# A nanobody against a bacterial single-stranded DNA-binding protein

The target is the single-stranded DNA-binding protein of *Bifidobacterium pseudolongum*.

Target sequence: MAVMDNKERKVWLSGTLSEDAIVTAGYGGRKTLRLVIKPHGADQAVEAVSHHMAMAQQVELCRPRIGNDVMLYGSIRRDDDTGKVFIDPRVIAFDAICADGDGA

Starting nanobody, numbered sequentially along the chain: EVQLVESGGGLVRAGGSLRLSCAASLRTSNSKIENAGWFRQDPGKEREFVAAIMLRTGVTSYPDSVKGRFTISKDNARNAVYLQMNNLKPEDTAVYYCAVLPGTGSSGIGEIYWGQGTQVTVSS

Modelled complex:
């Protein structure tokens, strides 16, 4: 991580959803996207969490489910309260069919 | 081993088009490549994701900055990946790198393999 010494480690992965994708709505219109992804060849799933409205809306349109293929690129982060490692995605893609604007 | 050869960069006026190519070595490519894609880098900055394709499914992904203008595609017969770049803008000027993410054979290794880079320059 020395070359990225200001705390960001990037990851590029693909795998399958272990759970249906979840968008949780909060007050003030805030949305939280949560994905649980098993990377291909790995034994354990990882969690991705995003607060970006456009990404949550993409998921609401596509409604990806358990078993769908997922590709994402983003930053590895750690939740300060739990110590849990998660991905903060910048780009996501699914093999789910969306109503319009399916991530193309 | 994976060897990546990029081509197609150059100088073009704003609004123009370029097509980048990335091909594996002649000794056959890796049957275990999961993702192929393109990244770009300005001097002094981190590499920026530009496009990717999941080779198993054909699913593609792009950041908003290039959506609708750039298209990634694959040619399984030539073991090659292409980036068609249309309506180029001066801010697209960068060194473009082909990249692949191999699958996790028995070891599960996920290192990204990079090409040497090809310069794209978009003049006003």
């Amino acid at each position: 991580m020395a070359v990225m010494d200001n705390k960001e480690r990037k990851v590029w992965l693909s795998g399958t959803l272990s759970e249906d994708a979840i968008v949780t709505a909060g007050y003030g219109g805030r949305k939280t996207l949560r994905l649980v992804i098993k990377p291909h060849g790995a034994d354990q799933a990882v969690e991705a969490v995003s607060h970006h409205m456009a990404m949550a809306q993409q998921v609401e349109l596509c409604r990806p489910r358990i078993g769908n293929d997922v590709m994402l690129y983003g930053s590895i982060r750690r939740d300060d309260d739990t110590g849990k490692v998660f991905i903060d995605p910048r780009v996501i893609a699914f093999d789910a069919i969306c109503a319009d604007g399916d991530g193309a | 081993e994976v060897q990546l050869v990029e081509s197609g960069g150059g100088l073009v006026r704003a609004g123009g088009s370029l097509r980048l190519s990335c091909a594996a070595s002649l000794r056959t490519s890796n049957s275990k490549i999961e993702n192929a894609g393109w990244f770009r880098q300005d001097p002094g900055k981190e590499r920026e994701f530009v496009a990717a394709i999941m080779l198993r499914t054909g699913v593609t992904s792009y950041p908003d900055s290039v959506k609708g203008r750039f298209t990634i595609s694959k040619d399984n017969a030539r073991n090659a990946v292409y980036l068609q770049m249309n309506n180029l803008k001066p801010e697209d000027t960068a060194v473009y790198y082909c990249a692949v993410l191999p699958g996790t054979g028995s070891s599960g290794i996920g290192e990204i393999y990079w090409g040497q880079g090809t310069q794209v320059t978009v003049s006003s």

All structures and binding effects described here are computed predictions, and none has been measured.

## Around the target's D69 and W12

Trial 1 makes R56Y in the binder's CDR2, with the starting design as the template. In silico, this should sharply lower affinity. R56 forms a salt bridge with the target's D69, whereas the tyrosine variant cannot be placed reliably on the target. Losing the charge and adding a rigid ring may both contribute.

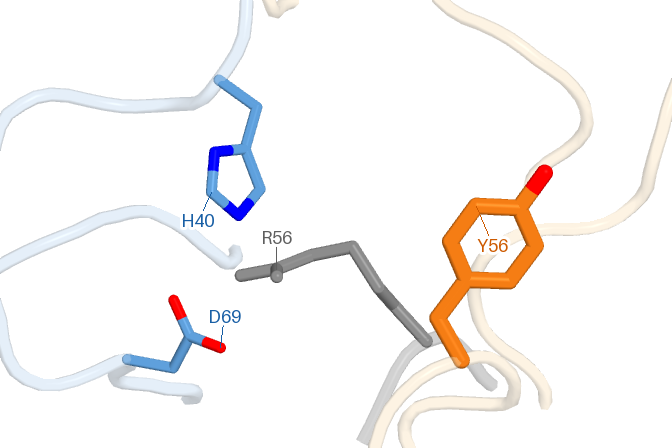
R56Y near the target's H40 and D69, overlaid on the earlier pose, with the old side chain gray, the new one orange and target residues blue. Dashes in these pictures mark polar contacts in a single prediction; the text goes by what most predictions agree on, which may be fewer bonds.

Trial 2 combines N35L in CDR1 with A99Y in CDR3. With both edits, the target is predicted to find the binder a much looser partner. N35 rests against the target's W12 and M71, and A99 grazes W12. The variant has no dependable binding mode, perhaps because of crowding, though neither edit can be blamed alone.

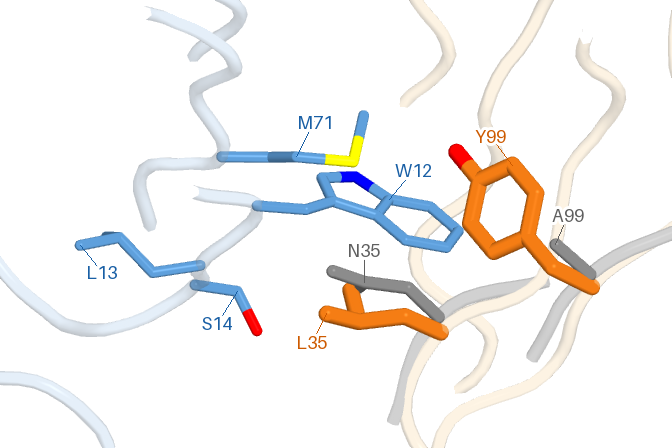
N35L and A99Y overlaid on the earlier pose, with the target's W12, L13, S14 and M71.

## CDR3 and position 56 of CDR2

Trial 3 makes G110Q in CDR3. Predicted affinity is roughly maintained, and the template stays. The glycine has no lasting contact with the target, while Q110 forms a main-chain hydrogen bond with the target's M1. Chain ends are often mobile, so a bond there may be worth little.

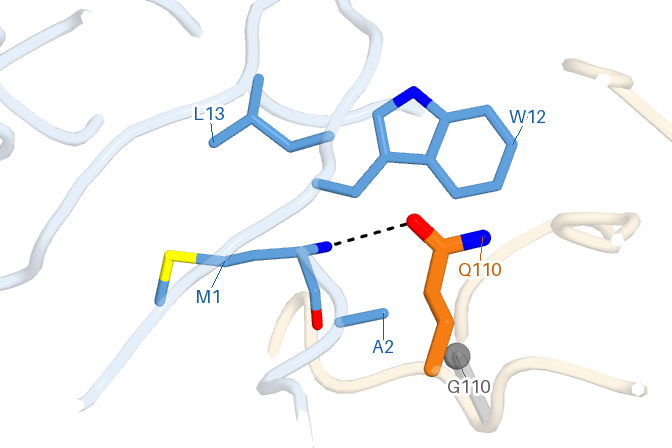
G110Q with the target's M1, A2, W12 and L13.

Trial 4 makes T104D, also in CDR3. In silico, this should leave affinity about the same, and it is not kept. T104 brushes the target's loop at H40 and G41. The aspartate loses that touch, while the binder's I109 comes to lie against the target's L13, possibly an even trade.

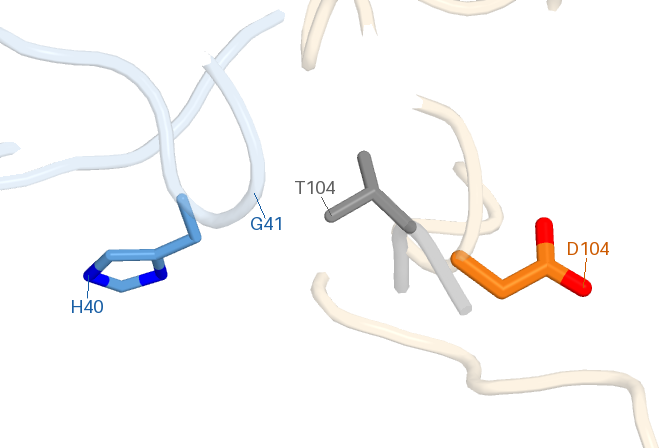
T104D beside the target's H40 and G41.

Trial 5 makes R56S in CDR2. With this edit, the target is predicted to find the binder a looser partner. Serine is short and uncharged, so the salt bridge to the target's D69 disappears, and the binder's A52 also leaves the target's W12. Since a small replacement also does harm, bulk alone probably does not explain trial 1.

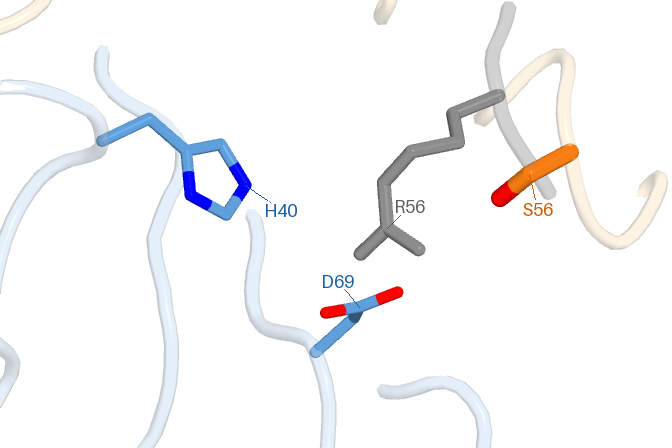
R56S with the target's H40 and D69.

Trial 6 makes P102V in CDR3. Predicted affinity increases, and this design becomes the template. Neither proline nor valine keeps contact with the target, but the binder's E34 gains a hydrogen bond to the target's H40. Removing proline's backbone constraint may let the binder's loops settle differently.

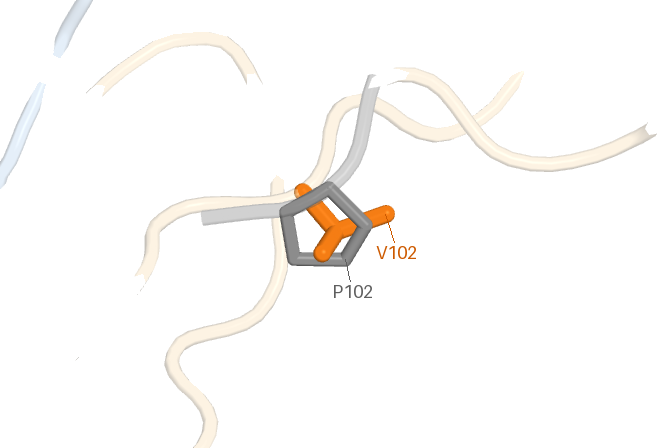
P102V, with no target residue close enough to be drawn.

## The target's W12 face and its rim

Trial 7 makes N35F in CDR1. In silico, this should greatly lower affinity. N35 lies against the target's W12 and M71, and with phenylalanine no convincing complex emerges. Such hydrophobic neighbors might seem to suit a ring, but the space probably fits only something smaller or more polar.

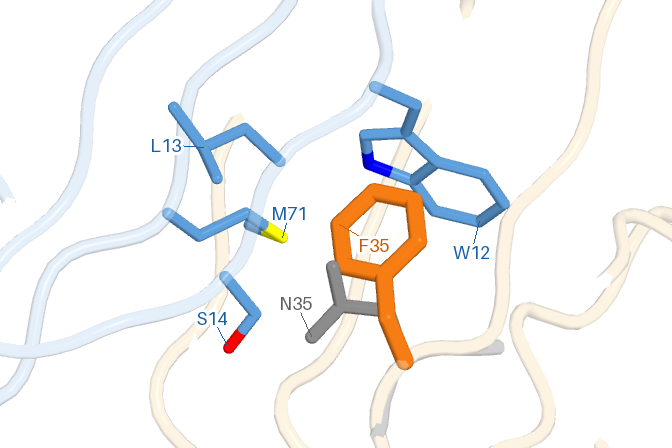
N35F overlaid on the earlier pose, with the target's W12, L13, S14 and M71.

Trial 8 makes L101V in CDR3. The target is expected to find this variant a looser partner. Leucine spans the target's W12 and L13, while the shorter valine reaches only W12. The binder also loses E34's bond to the target's H40 and F49's contact with the target's Y73. Reach seems to matter here as well as hydrophobicity.

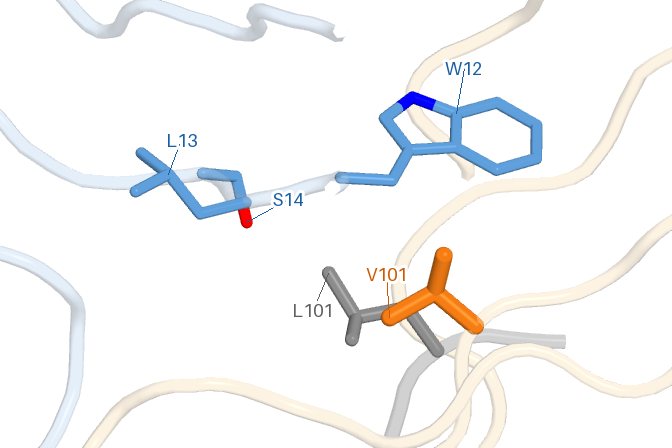
L101V against the target's W12, L13 and S14.

Trial 9 makes T57G in CDR2. Relative to the template, predicted affinity decreases. T57 lightly touches the target's D69 and D95, and glycine touches neither. In the binder's framework, E46 switches its salt bridge from the target's K10 to R90, and F49 leaves the target's Y73. A more flexible CDR2 may seat the binder less well.

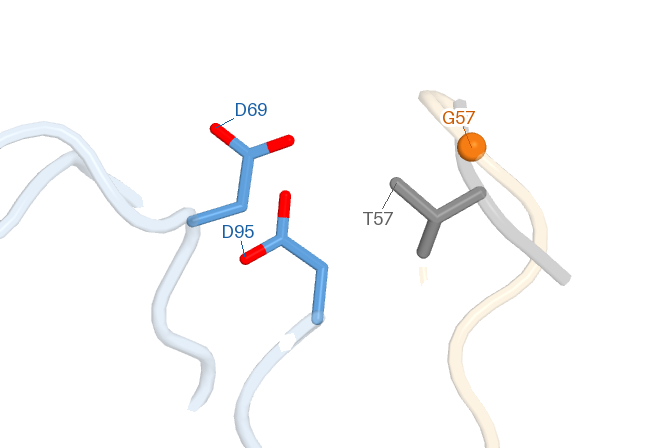
T57G near the target's D69 and D95.

Trial 10 pairs E34L in CDR1 with R56S in CDR2. In silico, the pair should lower affinity substantially. E34 rests against and hydrogen-bonds to the target's H40, while R56 only skims the target's D69 in this template. Neither replacement holds a contact, the binder shifts, and its E46 loses the salt bridge to the target's K10. R56S is already unfavorable on the starting design, so E34L's share is uncertain.

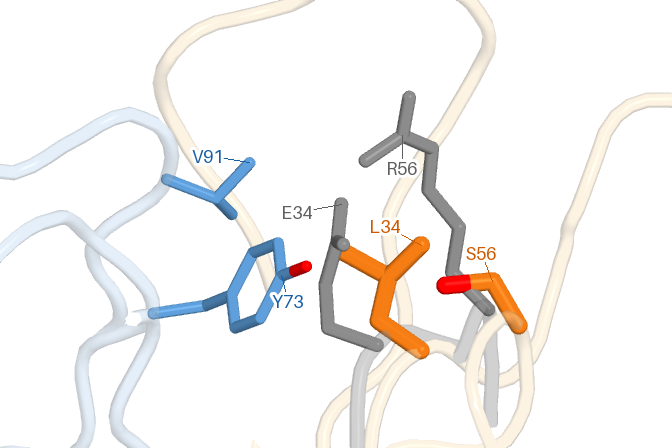
E34L and R56S, with the old binder overlaid on the new pose and the target's Y73 and V91 drawn.

Trial 11 makes G37E in CDR1. With this edit, the target is predicted to find the binder a far looser partner. G37 sits just within reach of the target's W12, and the glutamate variant finds no reliable placement. The likely difficulty is burying a charged side chain where there was only a hydrogen.

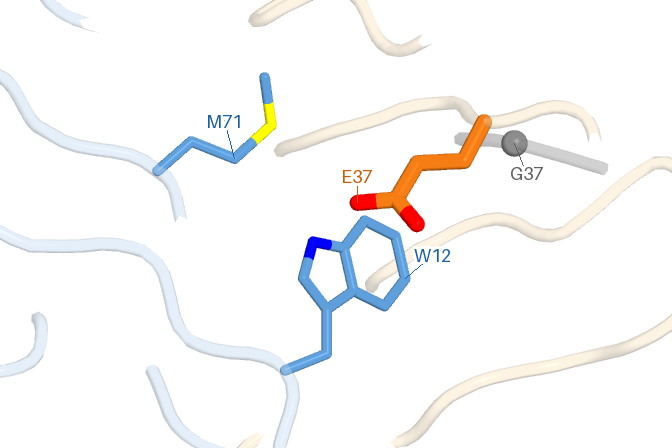
G37E with the target's W12 and M71.

Trial 12 combines N35Y in CDR1 with S106Q in CDR3. Predicted affinity decreases steeply. In the template, N35 meets the target's W12 and M71, and S106 brushes the target's G41, A42 and D43. The variant's position on the target is uncertain. The edits cannot be separated, but the result agrees with N35F in suggesting that position 35 has no room for a ring.

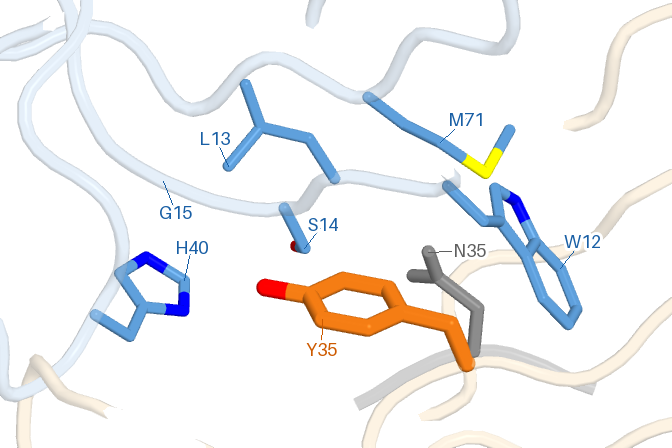
N35Y overlaid on the earlier pose, with the target's W12, S14, H40 and M71.

## CDR3 positions 108 and 110

Trial 13 makes G110Q again, now on the template carrying P102V. In silico, this should raise affinity, and the design becomes the template. Where glycine holds no contact, Q110 hydrogen-bonds to the backbone of the target's S14. The binder's L101 also reaches that serine, and its G108 forms a main-chain bond with the target's G41, although E34 loses its bond to the target's H40. The contrast with trial 3 suggests that V102 lets the loop present the glutamine differently.

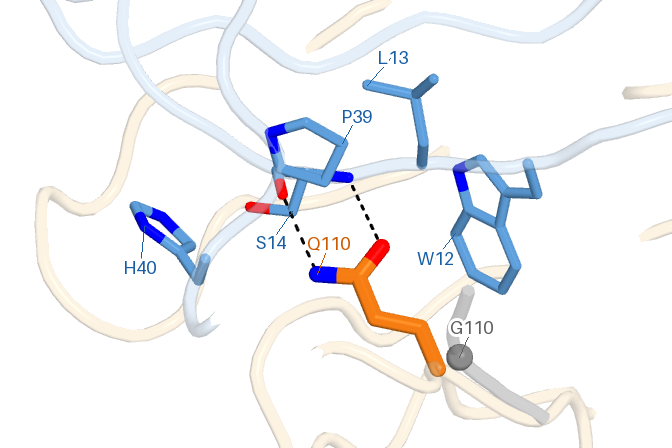
G110Q with the target's W12, L13, S14, P39 and H40.

Trial 14 makes G108V in CDR3. The target is predicted to find this binder an essentially unchanged partner, and the template stays. Valine gives up glycine's main-chain bond to the target's G41 for one to M1, and nestles against the target's P39, A42 and Q44. The added packing may merely offset the exchange of a useful bond for one at a mobile chain end.

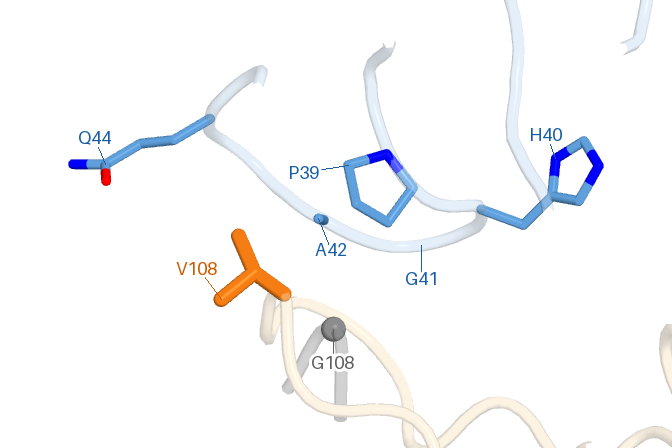
G108V with the target's P39, H40, G41, A42 and Q44.

## Around the target's D69, H40 and S14

Trial 15 pairs A36M in CDR1 with T57S in CDR2. Predicted affinity increases, and both edits enter the template. Position 36 only grazes the target's W12 before and after, and S57 touches the target's D69 and D95 more lightly than threonine does. Elsewhere in the binder, A99 settles against the target's W12, and R56 exchanges its D69 salt bridge for packing and a hydrogen bond with the target's H40. The benefit therefore looks indirect, and cannot be assigned to either edit.

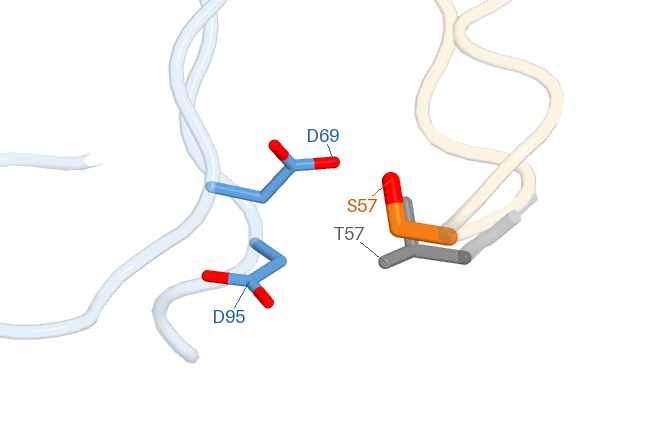
T57S beside the target's D69 and D95.

Trial 16 combines R56K in CDR2 with G103L in CDR3. In silico, the pair should hardly alter affinity, and it is not kept. Arginine touches the target's D69 and bonds to H40, whereas lysine only skims D69. L103 now leans on H40, where glycine held no contact. The binder's E34 gains hydrogen bonds to the target's S14 and H40, while N35 loses its bond to S14 and G108 its bond to the target's G41. Gains and losses may cancel, so lysine alone is not shown to be harmless.

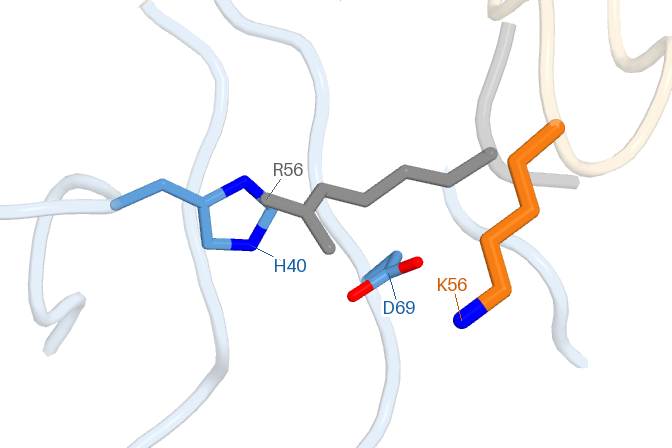
R56K with the target's H40 and D69.

Trial 17 makes Q110L in CDR3. The target is expected to find this binder a looser partner, and the template stays. Q110 touches the target's M1 and bonds to the backbone of A2 and S14, while leucine keeps only the M1 contact. The binder's N35 bond and L101 contact with S14 also go, as does R56's packing against the target's H40, though E34 regains a bond to H40. Leucine is similar in size, so the missing amide is the likely cause.

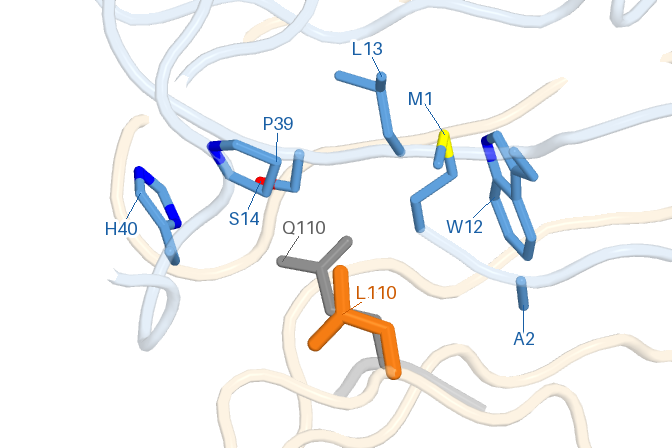
Q110L with the target's M1, A2, S14 and H40.

## The whole interface

The best design comes from trial 15 and carries A36M, T57S, P102V and G110Q. It is predicted to bind far better than the starting nanobody, with a confidently modelled interface.

Final sequence: EVQLVESGGGLVRAGGSLRLSCAASLRTSNSKIENMGWFRQDPGKEREFVAAIMLRSGVTSYPDSVKGRFTISKDNARNAVYLQMNNLKPEDTAVYYCAVLVGTGSSGIQEIYWGQGTQVTVSS

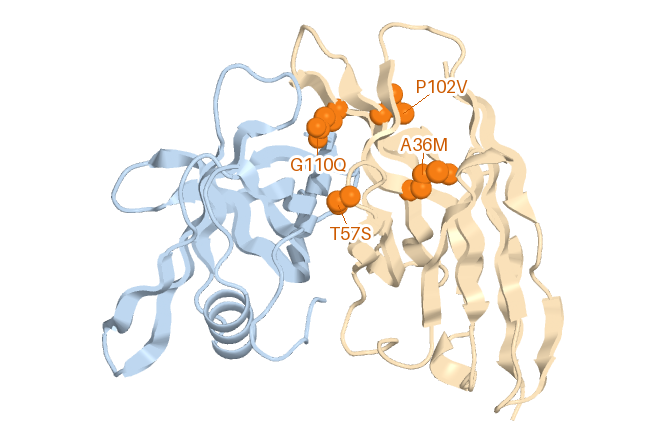
The final complex, with the target pale blue, the binder pale orange and side chains that differ from the start as orange spheres.

The predictions favor a close, mostly hydrophobic cover over the target's strands at W12, M71 and Y73. The binder's F39, A52, A99, L101 and I112 surround W12, F49 meets the target's Y73 and V91, and M54 lies along the target's D69 to M71. Of these binder positions, only 101 is tested alone, and it prefers leucine's reach to valine's. Nearby, the predictions favor a compact asparagine at binder position 35 and glycine at 37.

At the rim, they favor polar side chains that reach their partners: arginine at 56 for the target's D69 or H40, and glutamine at 110 for the backbone of the target's S14. That glutamine helps only once valine replaces proline at 102. Methionine at 36 and serine at 57 are supported only as a pair.

The changes to avoid, on these predictions, are aromatic rings at 35, a glutamate at 37, tyrosine or serine at 56, glycine at 57, valine at 101 and leucine at 110.